The target is an NGN domain-containing protein.

Target sequence: MLNEEKWHVLQVKPRSEKKVGQRLRDLGFESCVPTQKQLRKWSDRKKLIDVVLFNNYVFVATDQQRRNEVYQVGNIFGYLQFGGRAALLTDKEVAMIKQFGHISEPVSISYDGFSRYDEVEIISGSLTGFRGIVTAVNGATRLQLALPSLHCFANVELKQTEIRRVTAH

Starting binder: SRYEEIMQKLKDMLKGPQLIEVIEVEKKYPGVSFEEFVEKVREERGEDRGQIVKNIIEYLQEQ

The predicted pose of the binder on its target:
Amino acid sequence: MLNEEKWHVLQVKPRSEKKVGQRLRDLGFESCVPTQKQLRKWSDRKKLIDVVLFNNYVFVATDQQRRNEVYQVGNIFGYLQFGGRAALLTDKEVAMIKQFGHISEPVSISYDGFSRYDEVEIISGSLTGFRGIVTAVNGATRLQLALPSLHCFANVELKQTEIRRVTAH
Amino acid sequence: SRYEEIMQKLKDMLKGPQLIEVIEVEKKYPGVSFEEFVEKVREERGEDRGQIVKNIIEYLQEQ
Repeated sequence: MLNEEKWHVLQVKPRSEKKVGQRLRDLGFESCVPTQKQLRKWSDRKKLIDVVLFNNYVFVATDQQRRNEVYQVGNIFGYLQFGGRAALLTDKEVAMIKQFGHISEPVSISYDGFSRYDEVEIISGSLTGFRGIVTAVNGATRLQLALPSLHCFANVELKQTEIRRVTAH
Repeated sequence: SRYEEIMQKLKDMLKGPQLIEVIEVEKKYPGVSFEEFVEKVREERGEDRGQIVKNIIEYLQEQ
């Protein structure tokens, strides 16, 4: 009862995210390393690359009893904290993050703020039910989806038919 | 310098508020050793933050 699992964030060595994630799963943890296949320009051709969306981060569900067990897998610097408190993801944030790989347009993560455009709700597709702030309209609508527990935003592109304006109450 | 190089790489690995905290400590204690910097981070931001910063610096020194 008092020993509830919560989603924590591990800071890990560069390019070890998938390996750490898999090793944690081998130890019986639930872990998440969000990725997306993105088309990248490579010399004079394009190549489909499996991009880790949150570099140096691995998300892990753990409780206080198993919290230190994660260090057995190696390549871990420690748990992400802000203001002396562990960064904990809500279930809603984890659900959102897990959907980024299913979006056809490239997702990017920014840590430096957001636009003051209208708030919208996503009404179609894999991110249905989440809300975001419109940041640009250049044929397609770009949104920032807040991840407050990580102090960052995911930048996504959606069609205008996939969103609706949210009216403030 | 080697110190400035490693400190920049450390900052490149940090994001958001965590990056800001390290910049603030660096400004307060310029030109110290890595060991001294880690201790100041530990004193001002807590043991866990100090340990993460130490671990990253040690990694960067080994690459």

All structures and effects on binding described here are computed predictions, not measurements.

The first variant carries K15I, and predicted binding is reduced. In the parent, the best design so far, loop residue Lys15 hydrogen-bonds to the backbone of target Asn55 and lies against target Tyr57 and Tyr111. Isoleucine's side chain cannot make that bond, a plausible cause, though the variant cannot be placed reliably on the target.

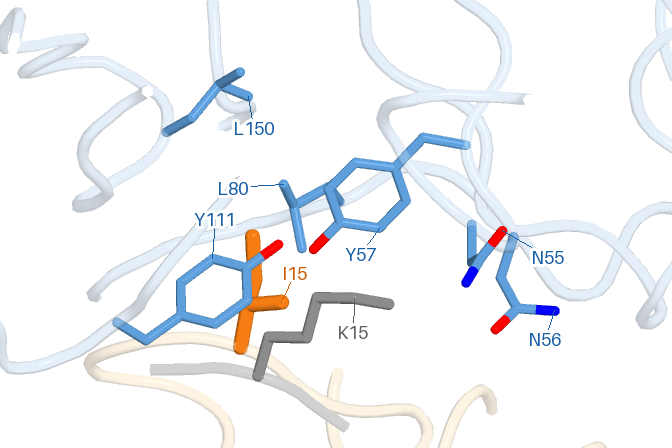
K15I, with the old side chain gray, the new one orange and target residues, including Asn55, Tyr57 and Tyr111, blue. Only one of the repeated predictions is pictured each time, with dashes for its possible hydrogen bonds; the text counts only contacts that most of the models share.

K15V also reduces predicted binding, and again the binding mode is uncertain. Both branched hydrophobic replacements lack lysine's reach and amino group, which this site appears to favor.

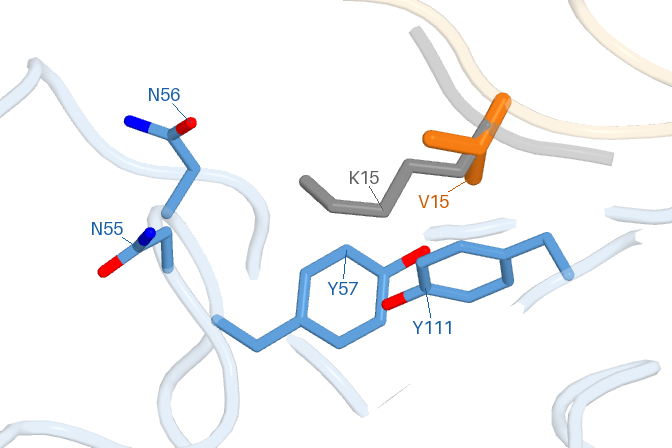
K15V beside target Asn55, Tyr57 and Tyr111.

With P17A, predicted binding is reduced. Binder Pro17, in helix 2, rests against target Phe82 and His151. Its ring may supply both packing surface and backbone rigidity, but the alanine complex is too uncertain to show what is lost.

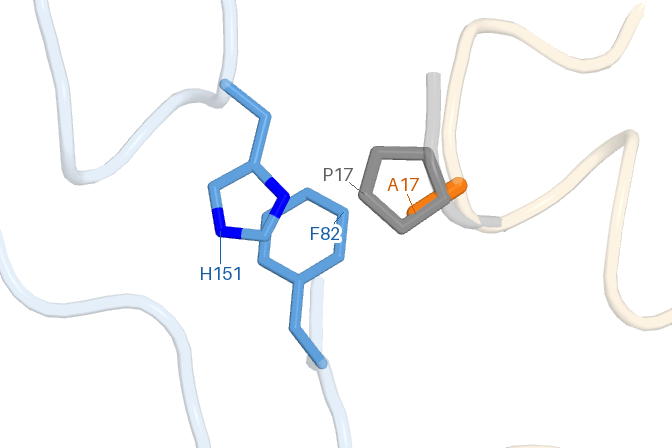
P17A beside target Phe82 and His151.

Pairing M13Y with L19R greatly improves predicted binding. Binder Met13, in helix 1, touches target Pro14 and Phe77. Tyrosine keeps both, reaches target Asn56 and hydrogen-bonds to the backbone of target Val12. Binder position 19, in helix 2, has no lasting contact before or after. Elsewhere, binder Gln18 gains contact with target Phe82 and replaces binder Arg49 in bonding to the backbone of target Gln81. The contacts point toward tyrosine's broad ring and polar tip, but this variant does not separate the swaps. Both are carried forward.

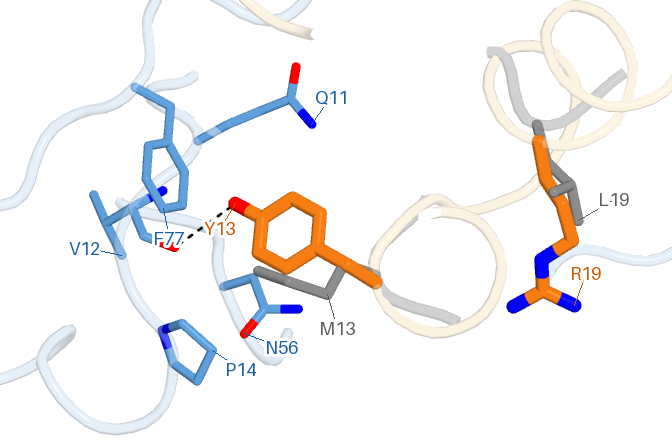
M13Y and L19R, with target Val12, Pro14, Asn56 and Phe77.

D48E improves predicted binding and joins the parent. Binder Asp48, in helix 4, hydrogen-bonds to target Gln81. Glutamate preserves that bond and adds a salt bridge to target Arg67. The charge is the same, so the extra methylene probably brings the carboxylate within reach of the arginine.

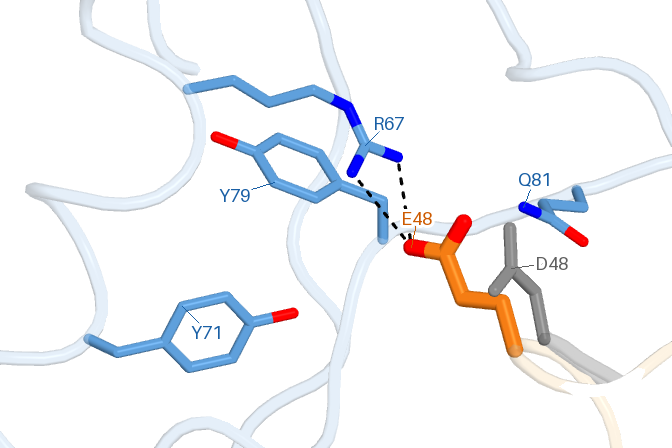
D48E beside target Arg67 and Gln81.

Predicted binding is improved by R45Y, which is also kept. Binder Arg45, in helix 3, has no persistent target partner, whereas tyrosine lies against target Gly83. Glycine leaves its backbone exposed, which may suit a flat ring. Binder Glu21 also gains a hydrogen bond to that backbone, and binder Tyr13 now meets target Gln11, so some of the benefit may be indirect.

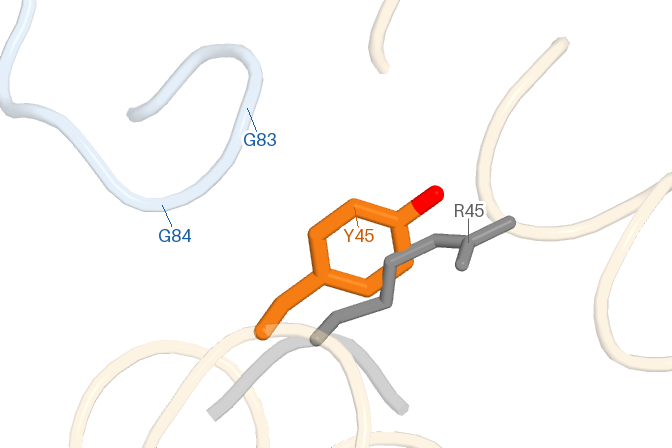
R45Y beside target Gly83 and Gly84.

Y59F leaves predicted binding essentially unchanged, and the parent keeps Tyr59. Either ring at this helix 4 position sits against target Lys13, Pro14 and Phe77, suggesting that the hydroxyl adds little.

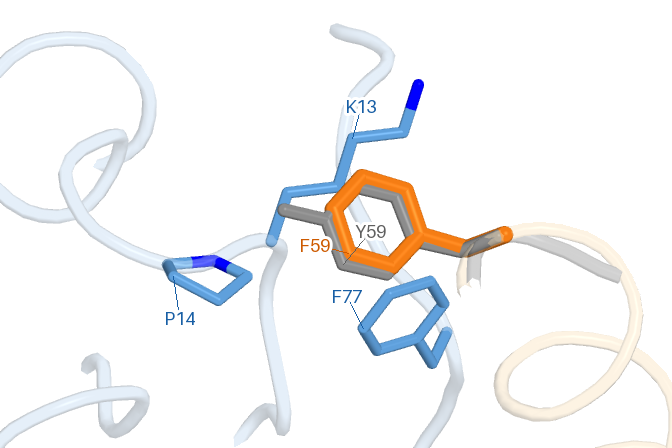
Y59F beside target Lys13, Pro14 and Phe77.

When K15R and N55L are combined, predicted binding is reduced. Binder Arg15 keeps the bond to the backbone of target Asn55 and adds one to target Tyr111, but loses contact with target Tyr57. The binder's own Asn55, in helix 4, hydrogen-bonds to the backbone of target Phe77, while leucine retains only the packing against that residue. Either loss could be responsible, and neither swap is kept.

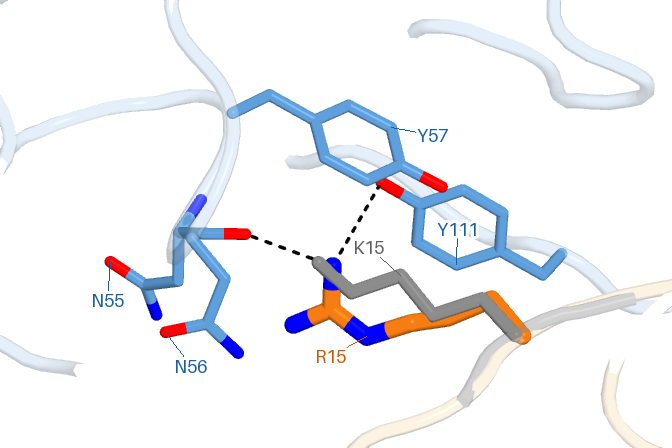
K15R beside target Asn55, Tyr57 and Tyr111.

The variant with V22L and V41I shows about the same predicted binding as the parent and is set aside. These binder positions, in helices 2 and 3, form no stable target contact with either valine or its larger replacements.

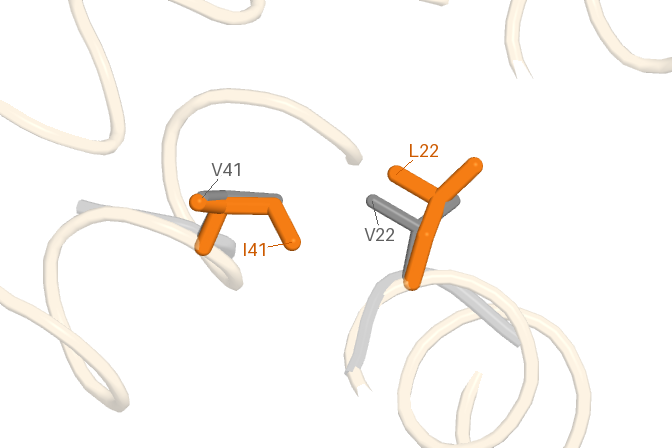
V22L and V41I, with no target residue close enough to draw.

E48K reduces predicted binding. Lysine still touches target Gln81, but the hydrogen bond to it and the salt bridge to target Arg67 are gone, as is the complementary charge. Binder Tyr13 also loses target Gln11, and binder Glu21 and Tyr45 lose target Gly83, so the effect seems to spread across the interface.

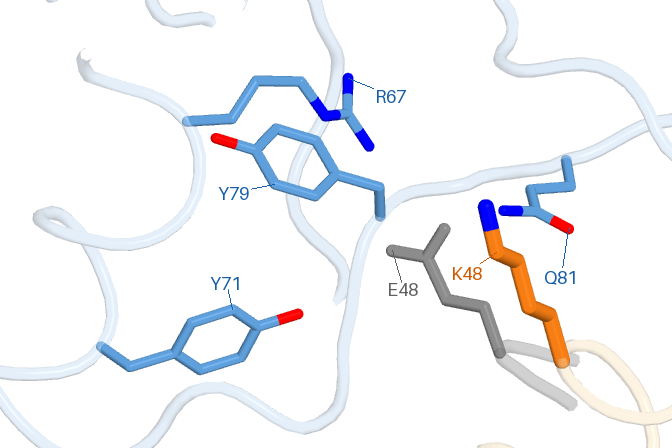
E48K beside target Arg67 and Gln81.

With E48M, predicted binding is sharply reduced. Methionine likewise rests against target Gln81 and gives up the same local and more distant interactions. Since a neutral residue also does poorly, loss of the carboxylate is a better common explanation than charge repulsion. The contacts do not explain why methionine fares worse than lysine. The parent retains Glu48.

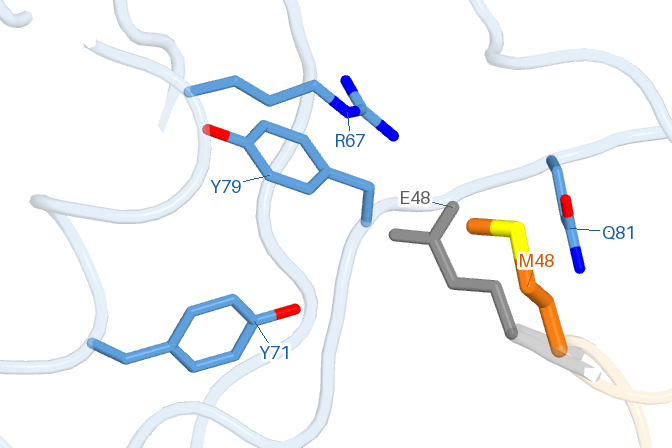
E48M beside target Arg67 and Gln81.

Predicted binding is about level after E62K, which is not adopted. Neither side chain at this helix 4 position engages the target consistently, probably why this charge reversal is tolerated.

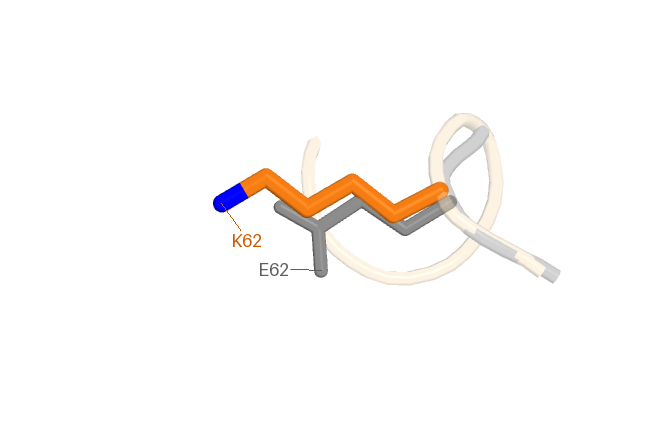
E62K, with no target residue near enough to show.

Together, Y13N and P17E greatly reduce predicted binding. Binder Asn13 only grazes target Pro14 and Asn56, losing tyrosine's contacts with target Gln11 and Phe77 and its bond to target Val12. Binder Glu17 stays against target Phe82 and hydrogen-bonds to target His151. Binder Gln18 loses target Phe82, and binder Glu21 and Tyr45 lose target Gly83. Renewed contacts from binder Arg49 and Ile52, to target Gln81 and Gln11 respectively, apparently do not compensate. The missing aromatic ring is a likely contributor, but replacing proline may also cost something.

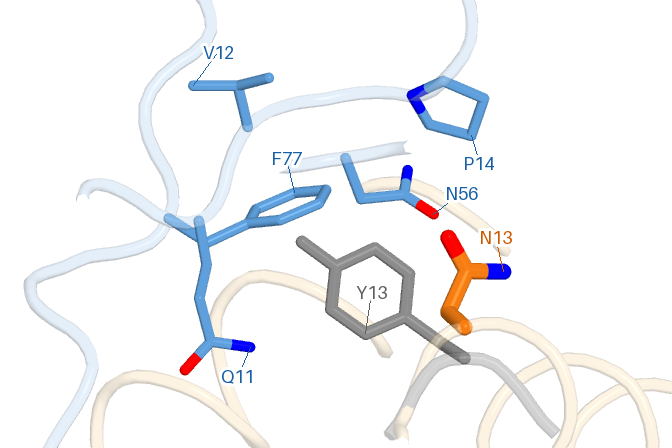
Y13N beside target Val12, Pro14, Asn56 and Phe77.

Y13E, made alone, reduces predicted binding. Like asparagine, glutamate merely brushes target Pro14 and Asn56, with neither the Val12 bond nor the packing against Gln11 and Phe77. This single swap supports the inference that the patch favors a large aromatic over a smaller polar group. Tyr13 stays in the parent.

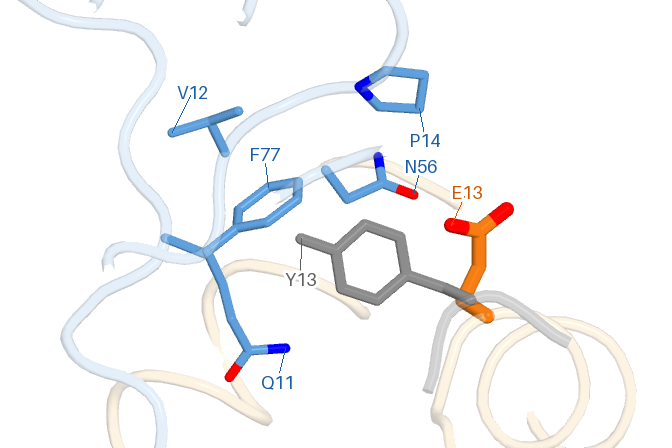
Y13E beside target Val12, Pro14, Asn56 and Phe77.

Combining V32I with F34L makes no appreciable difference to predicted binding, and neither is kept. Binder position 32 is in a loop and position 34 in helix 3. Both remain hydrophobic, without sustained target contact.

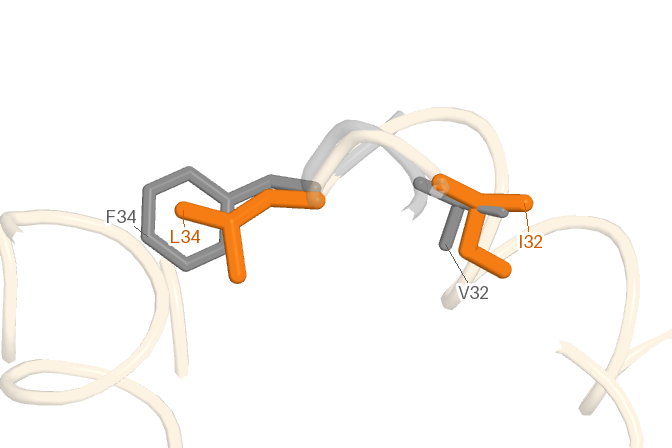
V32I and F34L, with no target residue within drawing range.

With Q51N, predicted binding is effectively unchanged, so the parent stands. Although binder position 51 lies in helix 4 among interface residues, neither amide finds a regular partner on the target.

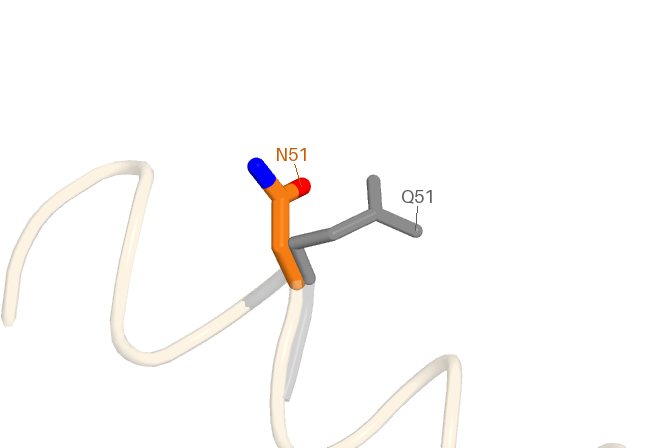
Q51N, with no target residue close enough to appear.

The best design overall carries M13Y, L19R, R45Y and D48E. Its interface is modelled with confidence, and its predicted binding is greatly improved over the start.

Final binder: SRYEEIMQKLKDYLKGPQRIEVIEVEKKYPGVSFEEFVEKVREEYGEERGQIVKNIIEYLQEQ

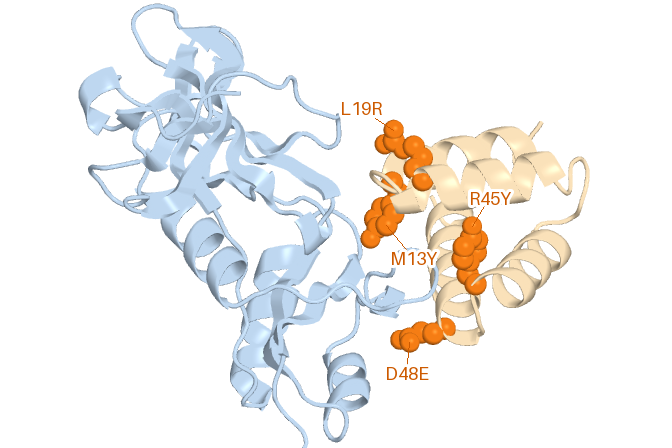
The final complex, with the target pale blue, the binder pale orange and side chains that differ from the start as orange spheres.

The predictions favor a binder that covers target Pro14 and Phe77 and hydrogen-bonds to exposed target backbone. Binder position 13 is best served by a large aromatic with a polar tip, while either tyrosine or phenylalanine suits position 59. Binder Ile52, Asn55 and Ile56 complete the packing around target Phe77, with the asparagine adding a backbone bond, though none is tested alone.

At binder position 48, the preference is for an acid long enough to reach both target Arg67 and Gln81. Tyrosine is favored at position 45, against target Gly83, whose backbone also bonds to binder Glu21. The predictions support keeping binder Lys15 against target Asn55, Tyr57 and Tyr111, and binder Pro17 against target Phe82 and His151. Binder Gln18, which bonds to target Gln11, remains untested.

They disfavor branched hydrophobics at binder position 15, alanine at 17, smaller polar residues at 13 and loss of the acid at 48. Conservative swaps at 22, 32, 34, 41 and 51, and charge reversal at 62, offer no evident gain in predicted binding.